# Side-chain recognition between a minibinder and HmoA

The target was the bacterial heme-degrading monooxygenase HmoA: MIHIWATVEIGDLEKFVGVFATAGARARRQHGSRSSRVFAVPGDPSQVRVLFEWDSREAFEGFLNDPEVRATMQSSGTVGRPDFLFLDALADLPG

The starting design was a helical minibinder of 88 residues: SGFADKLLEKLAERTSGRVAREARRLRREYRRARGAERKDEVIAELVEVAREALDEDPELVEDIFGELYAEMTEEEREEFEEIVRRLQ

A model of the two together, with the target as the first chain:
């Protein structure tokens, strides 16, 4: 399992959430997504951050390359391609 | 009351046929439900109706979720997240 920090520019928050929570959720699960946490950037309504947990880097890359996923992302209220940072978990500490 | 109530209302109002009839039925059951167990049973059926609606008209359902998210209260967030999780 890996973590991915996505930096996403959005033009329409309602559209982004509507797609992300429905068609996007199904597509992510089909490709091995385990969880998604979505964050606003205070003071910048055009910016969203997502922390993904995914089965593997290969599964995530397969997701990004799926034509249906690409079509969904094009209609999702996002601007351009998100930036993705691949992360390995180091520790999960209380507090 | 909860996010499920609002979702069922929007589905009943904005769809037709089986989805709309099931949404109206489930909304009555949700509003009458006593205790978390019965509400969870209704939510499980809601998820299946929402999947059917997504298959028939994905853009409509996406719009409904976006609109409800925009007006969502903190009290409704847990139920929203549960429904989204089950839709996967």
């Amino acid at each position: 399992m890996i973590h991915i920090w996505a930096t996403v520019e959005i033009g329409d928050l309602e559209k982004f959430v509507g797609v992300f929570a429905t068609a996007g959720a199904r597509a992510r699960r089909q490709h091995g997504s385990r969880s998604s946490r979505v964050f606003a950037v205070p003071g910048d309504p055009s910016q969203v951050r997502v922390l993904f947990e995914w089965d593997s880097r290969e599964a995530f890359e397969g997701f990004l390359n799926d034509p249906e996923v690409r079509a969904t992302m094009q209609s999702s209220g996002t601007v351009g391609r998100p930036d993705f940072l691949f992360l390995d978990a180091l520790a999960d500490l209380p507090g | 009351s909860g996010f499920a109530d609002k979702l069922l209302e929007k589905l009943a109002e904005r769809t037709s046929g089986r989805v709309a009839r099931e949404a109206r039925r489930l909304r009555r059951e949700y509003r009458r439900a006593r205790g978390a167990e019965r509400k969870d049973e209704v939510i499980a059926e809601l998820v299946e109706v929402a999947r059917e609606a997504l298959d028939e008209d994905p853009e409509l359902v996406e719009d409904i979720f976006g609109e409800l998210y925009a007006e969502m209260t903190e009290e409704e967030r847990e139920e929203f997240e549960e429904i989204v999780r089950r839709l996967q």

The site was a helical stretch of the target running from Leu13 to Arg29, together with Ser75. Glu14 and Lys15 lay toward one end and Arg26 and Arg29 toward the other, with small or nonpolar residues such as Val17, Gly18, Ala21 and Thr22 between them. The binder faced it mainly with helices 3, 4 and 5.

No experiment stands behind these structures or binding outcomes; all are computed predictions. Each variant was built on the working design, the best found up to that point, and compared with it.

## 1. G66H and A70N

In binder helix 4, Gly66 grazed the target's Glu14 and Gly18, while Ala70 rested against Glu14. With G66H and A70N in place, predicted binding fell, and both swaps were dropped. The complex could no longer be modelled with confidence. Histidine may have crowded the target helix, though its effect could not be separated from that of asparagine.

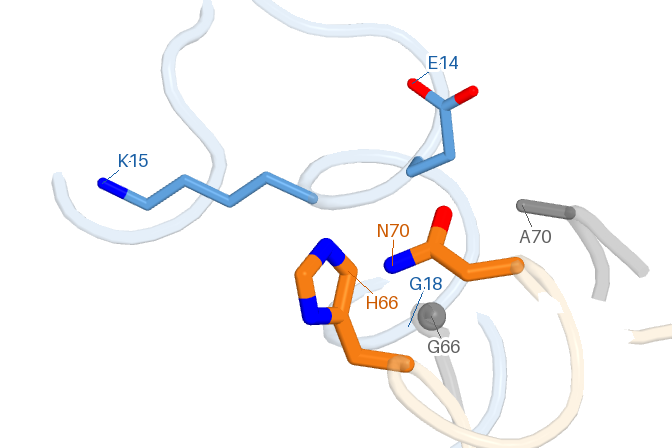
G66H and A70N beside target Glu14, Lys15 and Gly18, with old side chains in gray, new ones in orange and target residues in blue. These views use one predicted model apiece and draw its polar contacts as dashes; the text follows the consensus of the predictions, so the two can differ.

## 2. Y69F

Tyr69, also in binder helix 4, lay against target Val17. The computed effect of Y69F was to strengthen binding, and the variant became the working design. Phe69 kept the Val17 contact. Since only a hydroxyl was removed, a wholly nonpolar ring probably suited this hydrophobic patch better.

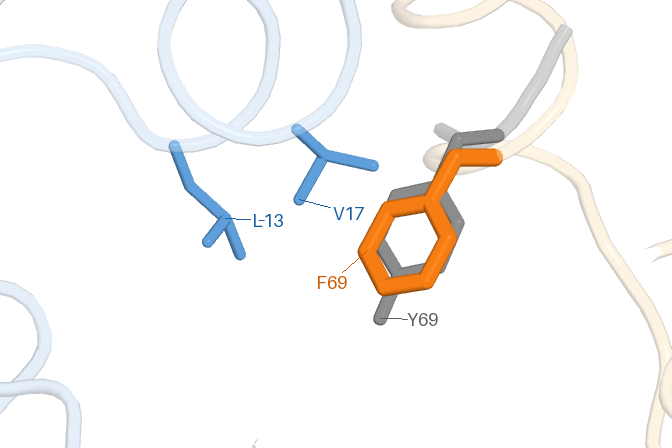
Y69F with target Leu13 and Val17.

## 3. E62G

Glu62 of binder helix 4 leaned on target Gly18 and Val19, and in the starting design had also formed a salt bridge with Lys15. E62G left the design a stronger predicted binder and was carried forward.

Gly62 only brushed target Gly18, Val19 and Thr22, but binder Leu54 now reached target Ala23 and Arg26, and binder Val61 met Thr22. Removing a side chain apparently let its neighbors settle closer to the target.

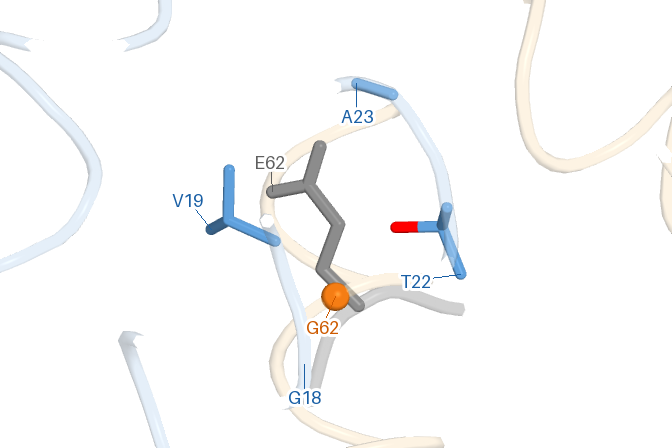
E62G with target Gly18, Val19, Thr22 and Ala23.

## 4. R51M

Arg51 in binder helix 3 made glancing contact with target Arg26. The R51M variant was predicted to be about as able to bind as the working design, and was not adopted. Met51 found no lasting partner, and binder Leu87 lost its contact with target Thr22. Position 51 seemed too peripheral to matter much.

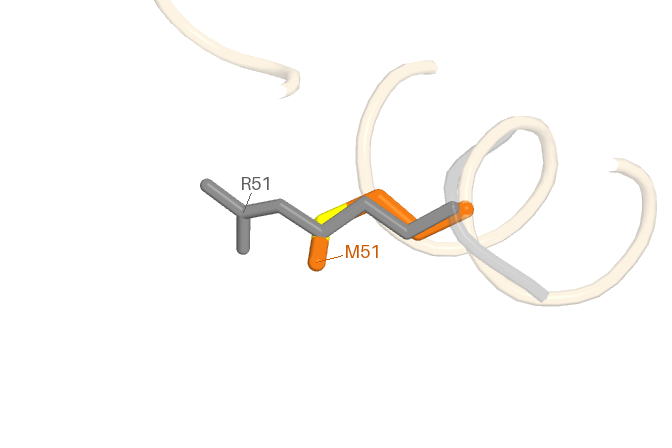
R51M, with no target residue near enough to be drawn.

## 5. G66Y

G66Y put a large ring where binder Gly66 had skimmed target Glu14 and Gly18. Modelled affinity was far lower than that of the working design, so glycine stayed. No reliable bound arrangement emerged. The two helices probably approached too closely here to admit tyrosine.

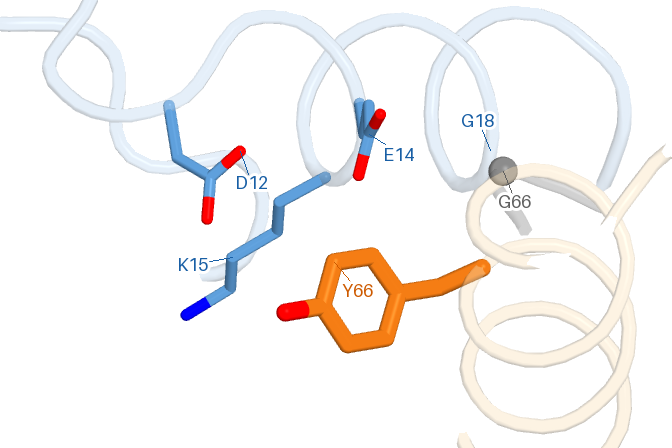
G66Y with target Asp12, Glu14, Lys15 and Gly18.

## 6. Q88E

The binder's terminal residue, Gln88, rested on target Ala25 and Arg29. With Q88E in place, predicted binding fell, and the swap was set aside. Glu88 made only faint contact with Ala25, Arg26 and Arg29. An acid might seem suited to those arginines, but no salt bridge appeared, and the charged group may have preferred water.

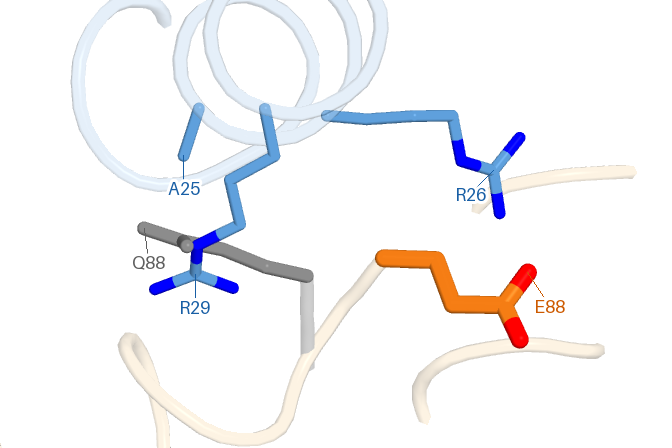
Q88E with target Ala25, Arg26 and Arg29.

## 7. F65Q

Phe65 in binder helix 4 pressed against target Thr22. F65Q greatly weakened computed binding and was discarded. The binder could not be confidently placed on the target. A flexible, polar amide was presumably a poor substitute for a broad hydrophobic ring at the center of the site.

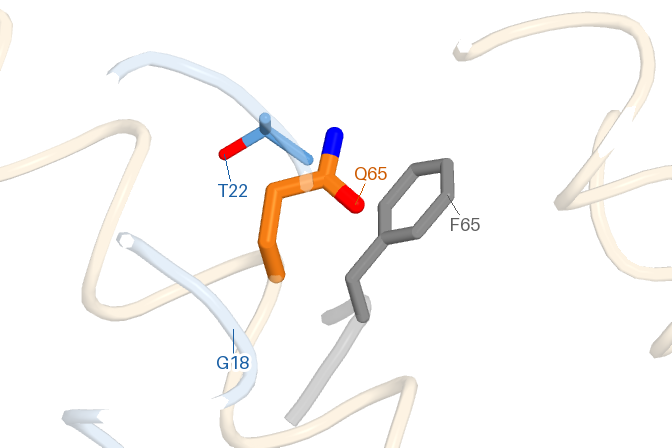
F65Q with target Gly18 and Thr22.

## 8. E67Y and F69L

In binder helix 4, Glu67 just reached target Glu14, and Phe69 lay on Val17. Together, E67Y and F69L left a much weaker predicted binder, and neither was kept.

Both new residues retained those contacts, while binder Leu87 parted from target Thr22. The contacts alone did not explain so large a loss. Leucine may have covered the patch less fully than a ring, but neither swap was tested alone.

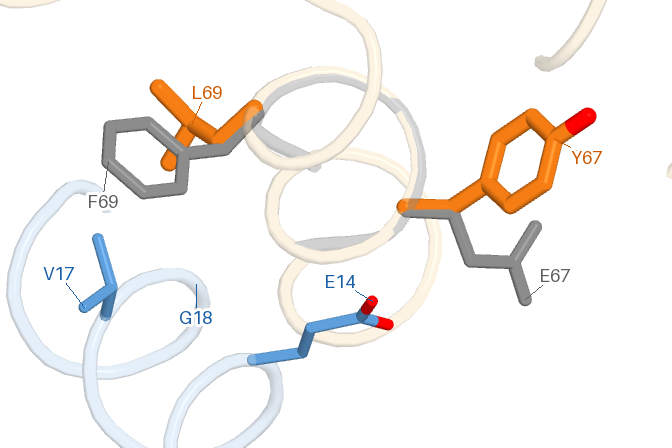
F69L and E67Y with target Glu14, Val17 and Gly18.

## 9. F69K

F69K replaced the binder's ring on target Val17 with a charged chain. The variant was expected to be far less able to bind, and Phe69 remained. Lys69 scarcely reached Val17, and binder Leu87 again lost target Thr22. The result suggested that position 69 needed substantial nonpolar contact.

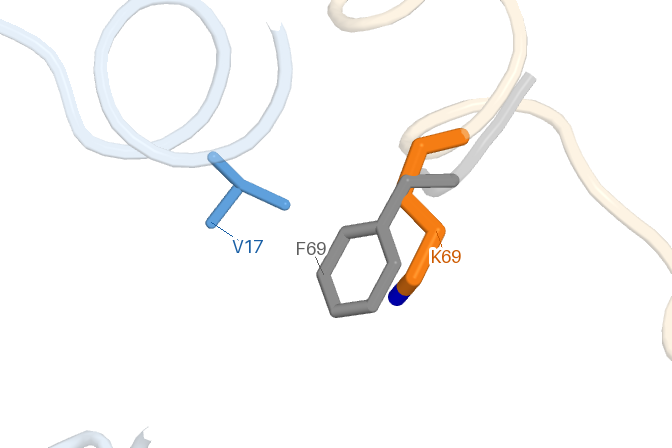
F69K with target Val17.

## 10. D40E, I43V and I83V

Asp40 and Ile43 in binder helix 3, and Ile83 in helix 5, had no consistent contact with the target. With D40E, I43V and I83V, modelled affinity was higher, and all three entered the working design. The new residues also stayed off the target, so contacts offered no explanation. The binder's own helices may have fitted together differently, but no single swap could be credited.

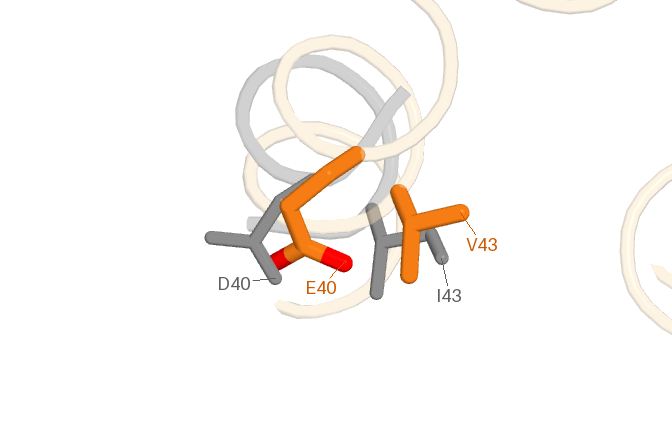
D40E and I43V, with no target residue close enough to show.

## 11. E29R

Glu29 in binder helix 2 had no regular partner on the target. With E29R in place, predicted binding stayed about level, and the working design was unchanged. Arg29 likewise did not engage the target, which probably explained why reversing the charge mattered so little.

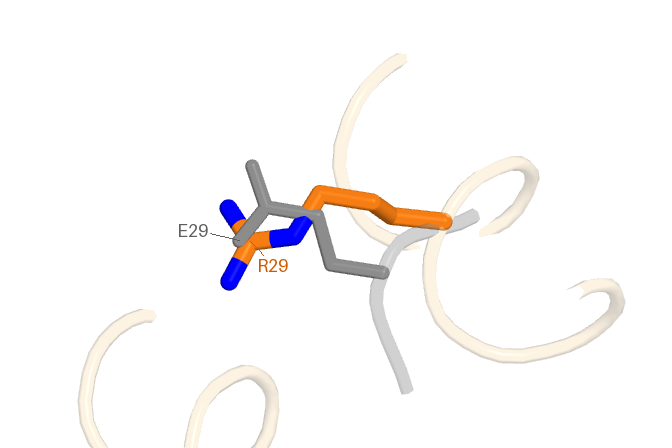
E29R, with no target residue within drawing range.

## 12. D55W

Asp55 in binder helix 3 formed a salt bridge with target Arg26. The computed effect of D55W was to weaken binding, so aspartate was retained. Trp55 lay against Arg26, but the salt bridge was gone, as was binder Leu54's contact with that arginine. Aromatic rings can pair well with arginine, yet this one apparently could not repay those losses.

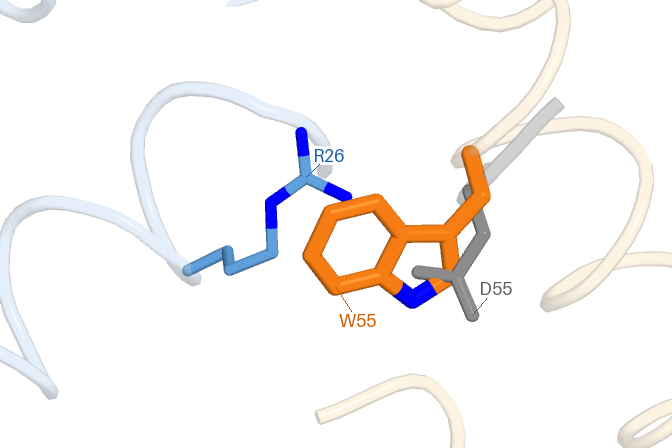
D55W with target Arg26.

## 13. F69L and V84I

Binder Phe69 covered target Val17, and Val84 in binder helix 5 sat against target Ala21. F69L with V84I left the design a far weaker binder in the prediction, and the pair was rejected.

Both contacts survived, and binder Glu59 even gained a salt bridge to target Lys15, so the contacts did not account for the fall. F69L, shared with variant 8, was the likelier cause, although crowding by isoleucine could not be excluded.

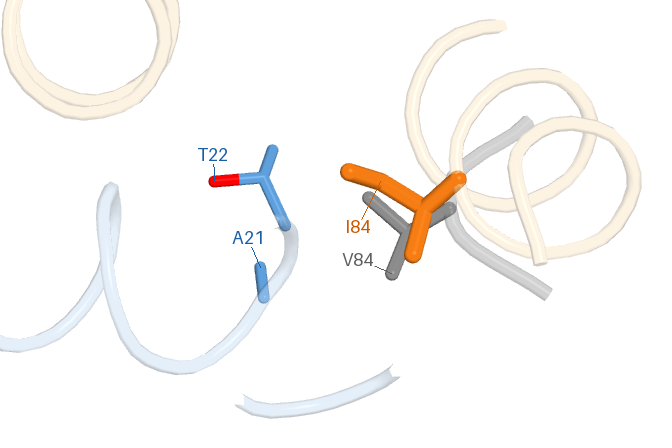
V84I with target Ala21 and Thr22.

## 14. E29R and G66V

Binder Glu29 lay outside the interface, while Gly66 lightly touched target Glu14 and Gly18. The variant carrying E29R and G66V was predicted to be much less able to bind and was dropped. It gave no trustworthy model of the complex. Because E29R alone had been about neutral, suspicion fell on Val66, whose branched side chain probably held the helices apart.

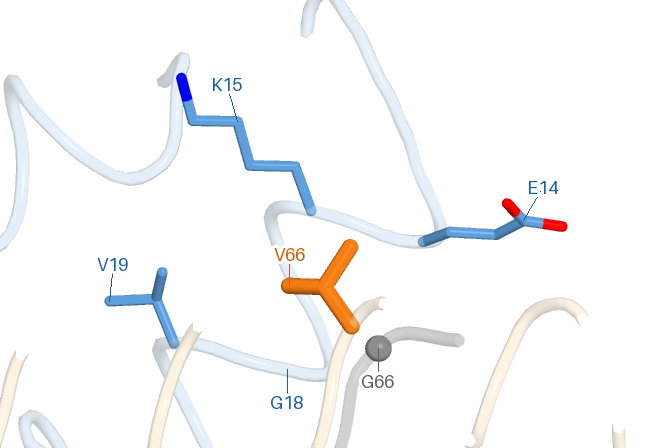
G66V with target Glu14, Lys15, Gly18 and Val19.

## 15. D55E, V84F and L87S

Binder Asp55 paired with target Arg26, while Val84 and Leu87 of helix 5 met target Ala21 and Thr22, respectively. With D55E, V84F and L87S, computed affinity was far below that of the working design, and none was kept. The binder's position became uncertain. A longer acid, an oversized ring at 84 or lost hydrophobic surface at 87 could each have contributed.

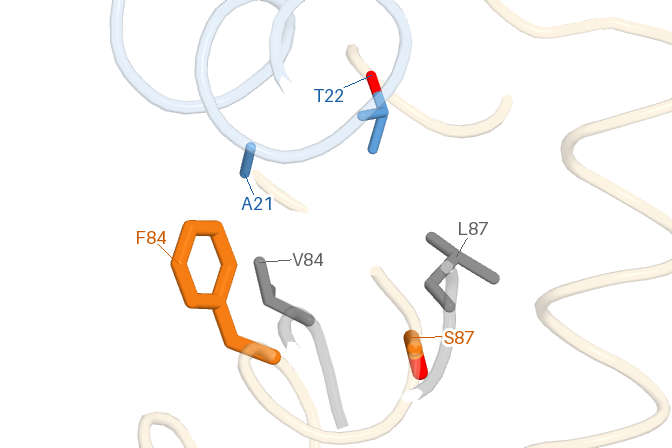
V84F and L87S with target Ala21 and Thr22.

## 16. L54A, D55E and F69L

Leu54 in binder helix 3 nestled among target Thr22, Ala23 and Arg26, while binder Asp55 bridged to Arg26 and Phe69 met target Val17. With L54A, D55E and F69L in place, predicted binding fell sharply, and the working design stood. No dependable complex was obtained. Shrinking two hydrophobic side chains plausibly removed too much surface, though the three effects could not be disentangled.

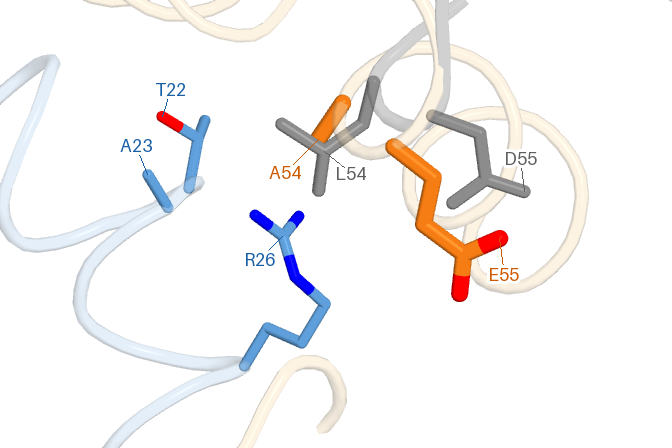
L54A and D55E with target Thr22, Ala23 and Arg26.

## 17. L54I

L54I moved the branch point of the binder side chain that touched target Thr22, Ala23 and Arg26. The swap weakened modelled binding and was not retained.

Ile54 kept Thr22 and Arg26 but lost Ala23. Elsewhere, binder Leu87 left target Thr22, binder Gln88 traded target Ala25 for contact and a hydrogen bond with Arg28, and binder Arg51 came near the like charge of target Arg29. Branching closer to the backbone seemed to have shifted how the binder sat.

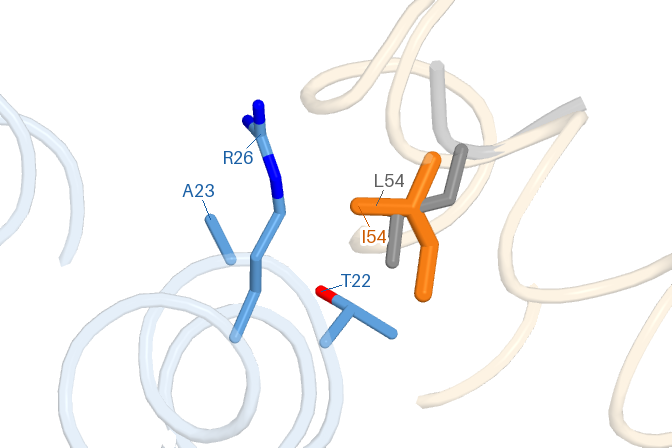
L54I with target Thr22, Ala23 and Arg26.

## 18. A44R and F69W

Ala44 in binder helix 3 made no sustained contact with the target, and binder Phe69 rested on target Val17. The variant with A44R and F69W was predicted to be better able to bind, and both swaps were kept. Trp69 spanned target Leu13 as well as Val17, whereas Arg44 stayed off the target. Wider hydrophobic coverage by the indole was the likely reason, though a contribution from A44R remained possible.

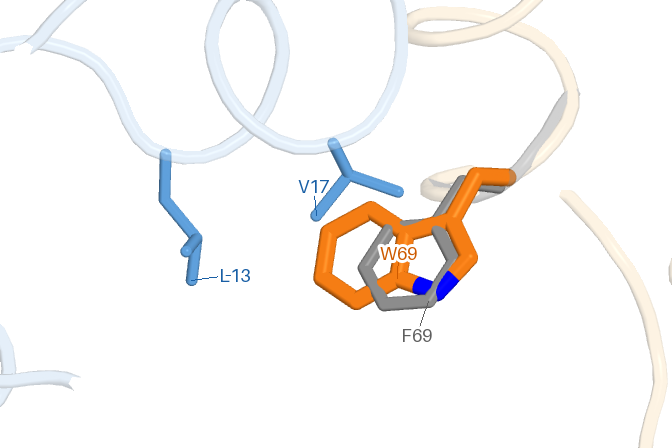
F69W with target Leu13 and Val17.

## The final design

Variant 18 was the best overall: SGFADKLLEKLAERTSGRVAREARRLRREYRRARGAERKEEVVRELVEVAREALDEDPELVGDIFGELWAEMTEEEREEFEEVVRRLQ

It carried D40E, I43V, A44R, E62G, Y69W and I83V relative to the start and was predicted to bind far better. Its confidently modelled interface also included a salt bridge from binder Asp63 to target Lys15. Binder Glu59 made a backbone hydrogen bond with that lysine and a hydrogen bond with target Ser75.

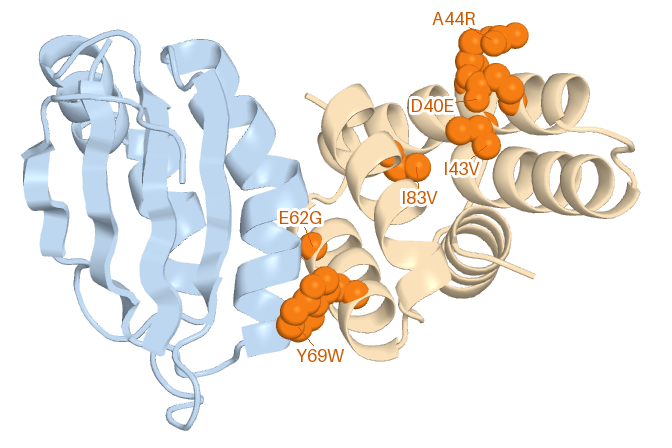
The final complex, with the target in pale blue, the binder in pale orange and side chains that differ from the start as orange spheres.

## What HmoA wants from a binder

The predictions favored a close, largely hydrophobic fit along the target helix. They preferred a large aromatic residue at binder position 69, phenylalanine on target Val17 or tryptophan reaching Leu13 as well. Phe65 on target Thr22 and Leu54 across Thr22, Ala23 and Arg26 held the center, with Asp55 supplying the opposite charge to Arg26. Binder Val84 on target Ala21 was also retained, though it was never varied alone.

Where binder helix 4 passed target Gly18, the predictions favored glycine, at both 62 and 66. They disfavored bulk at 66, glutamine at 65, lysine and probably leucine at 69, isoleucine at 54, tryptophan in place of the acid at 55, and glutamate in place of neutral Gln88.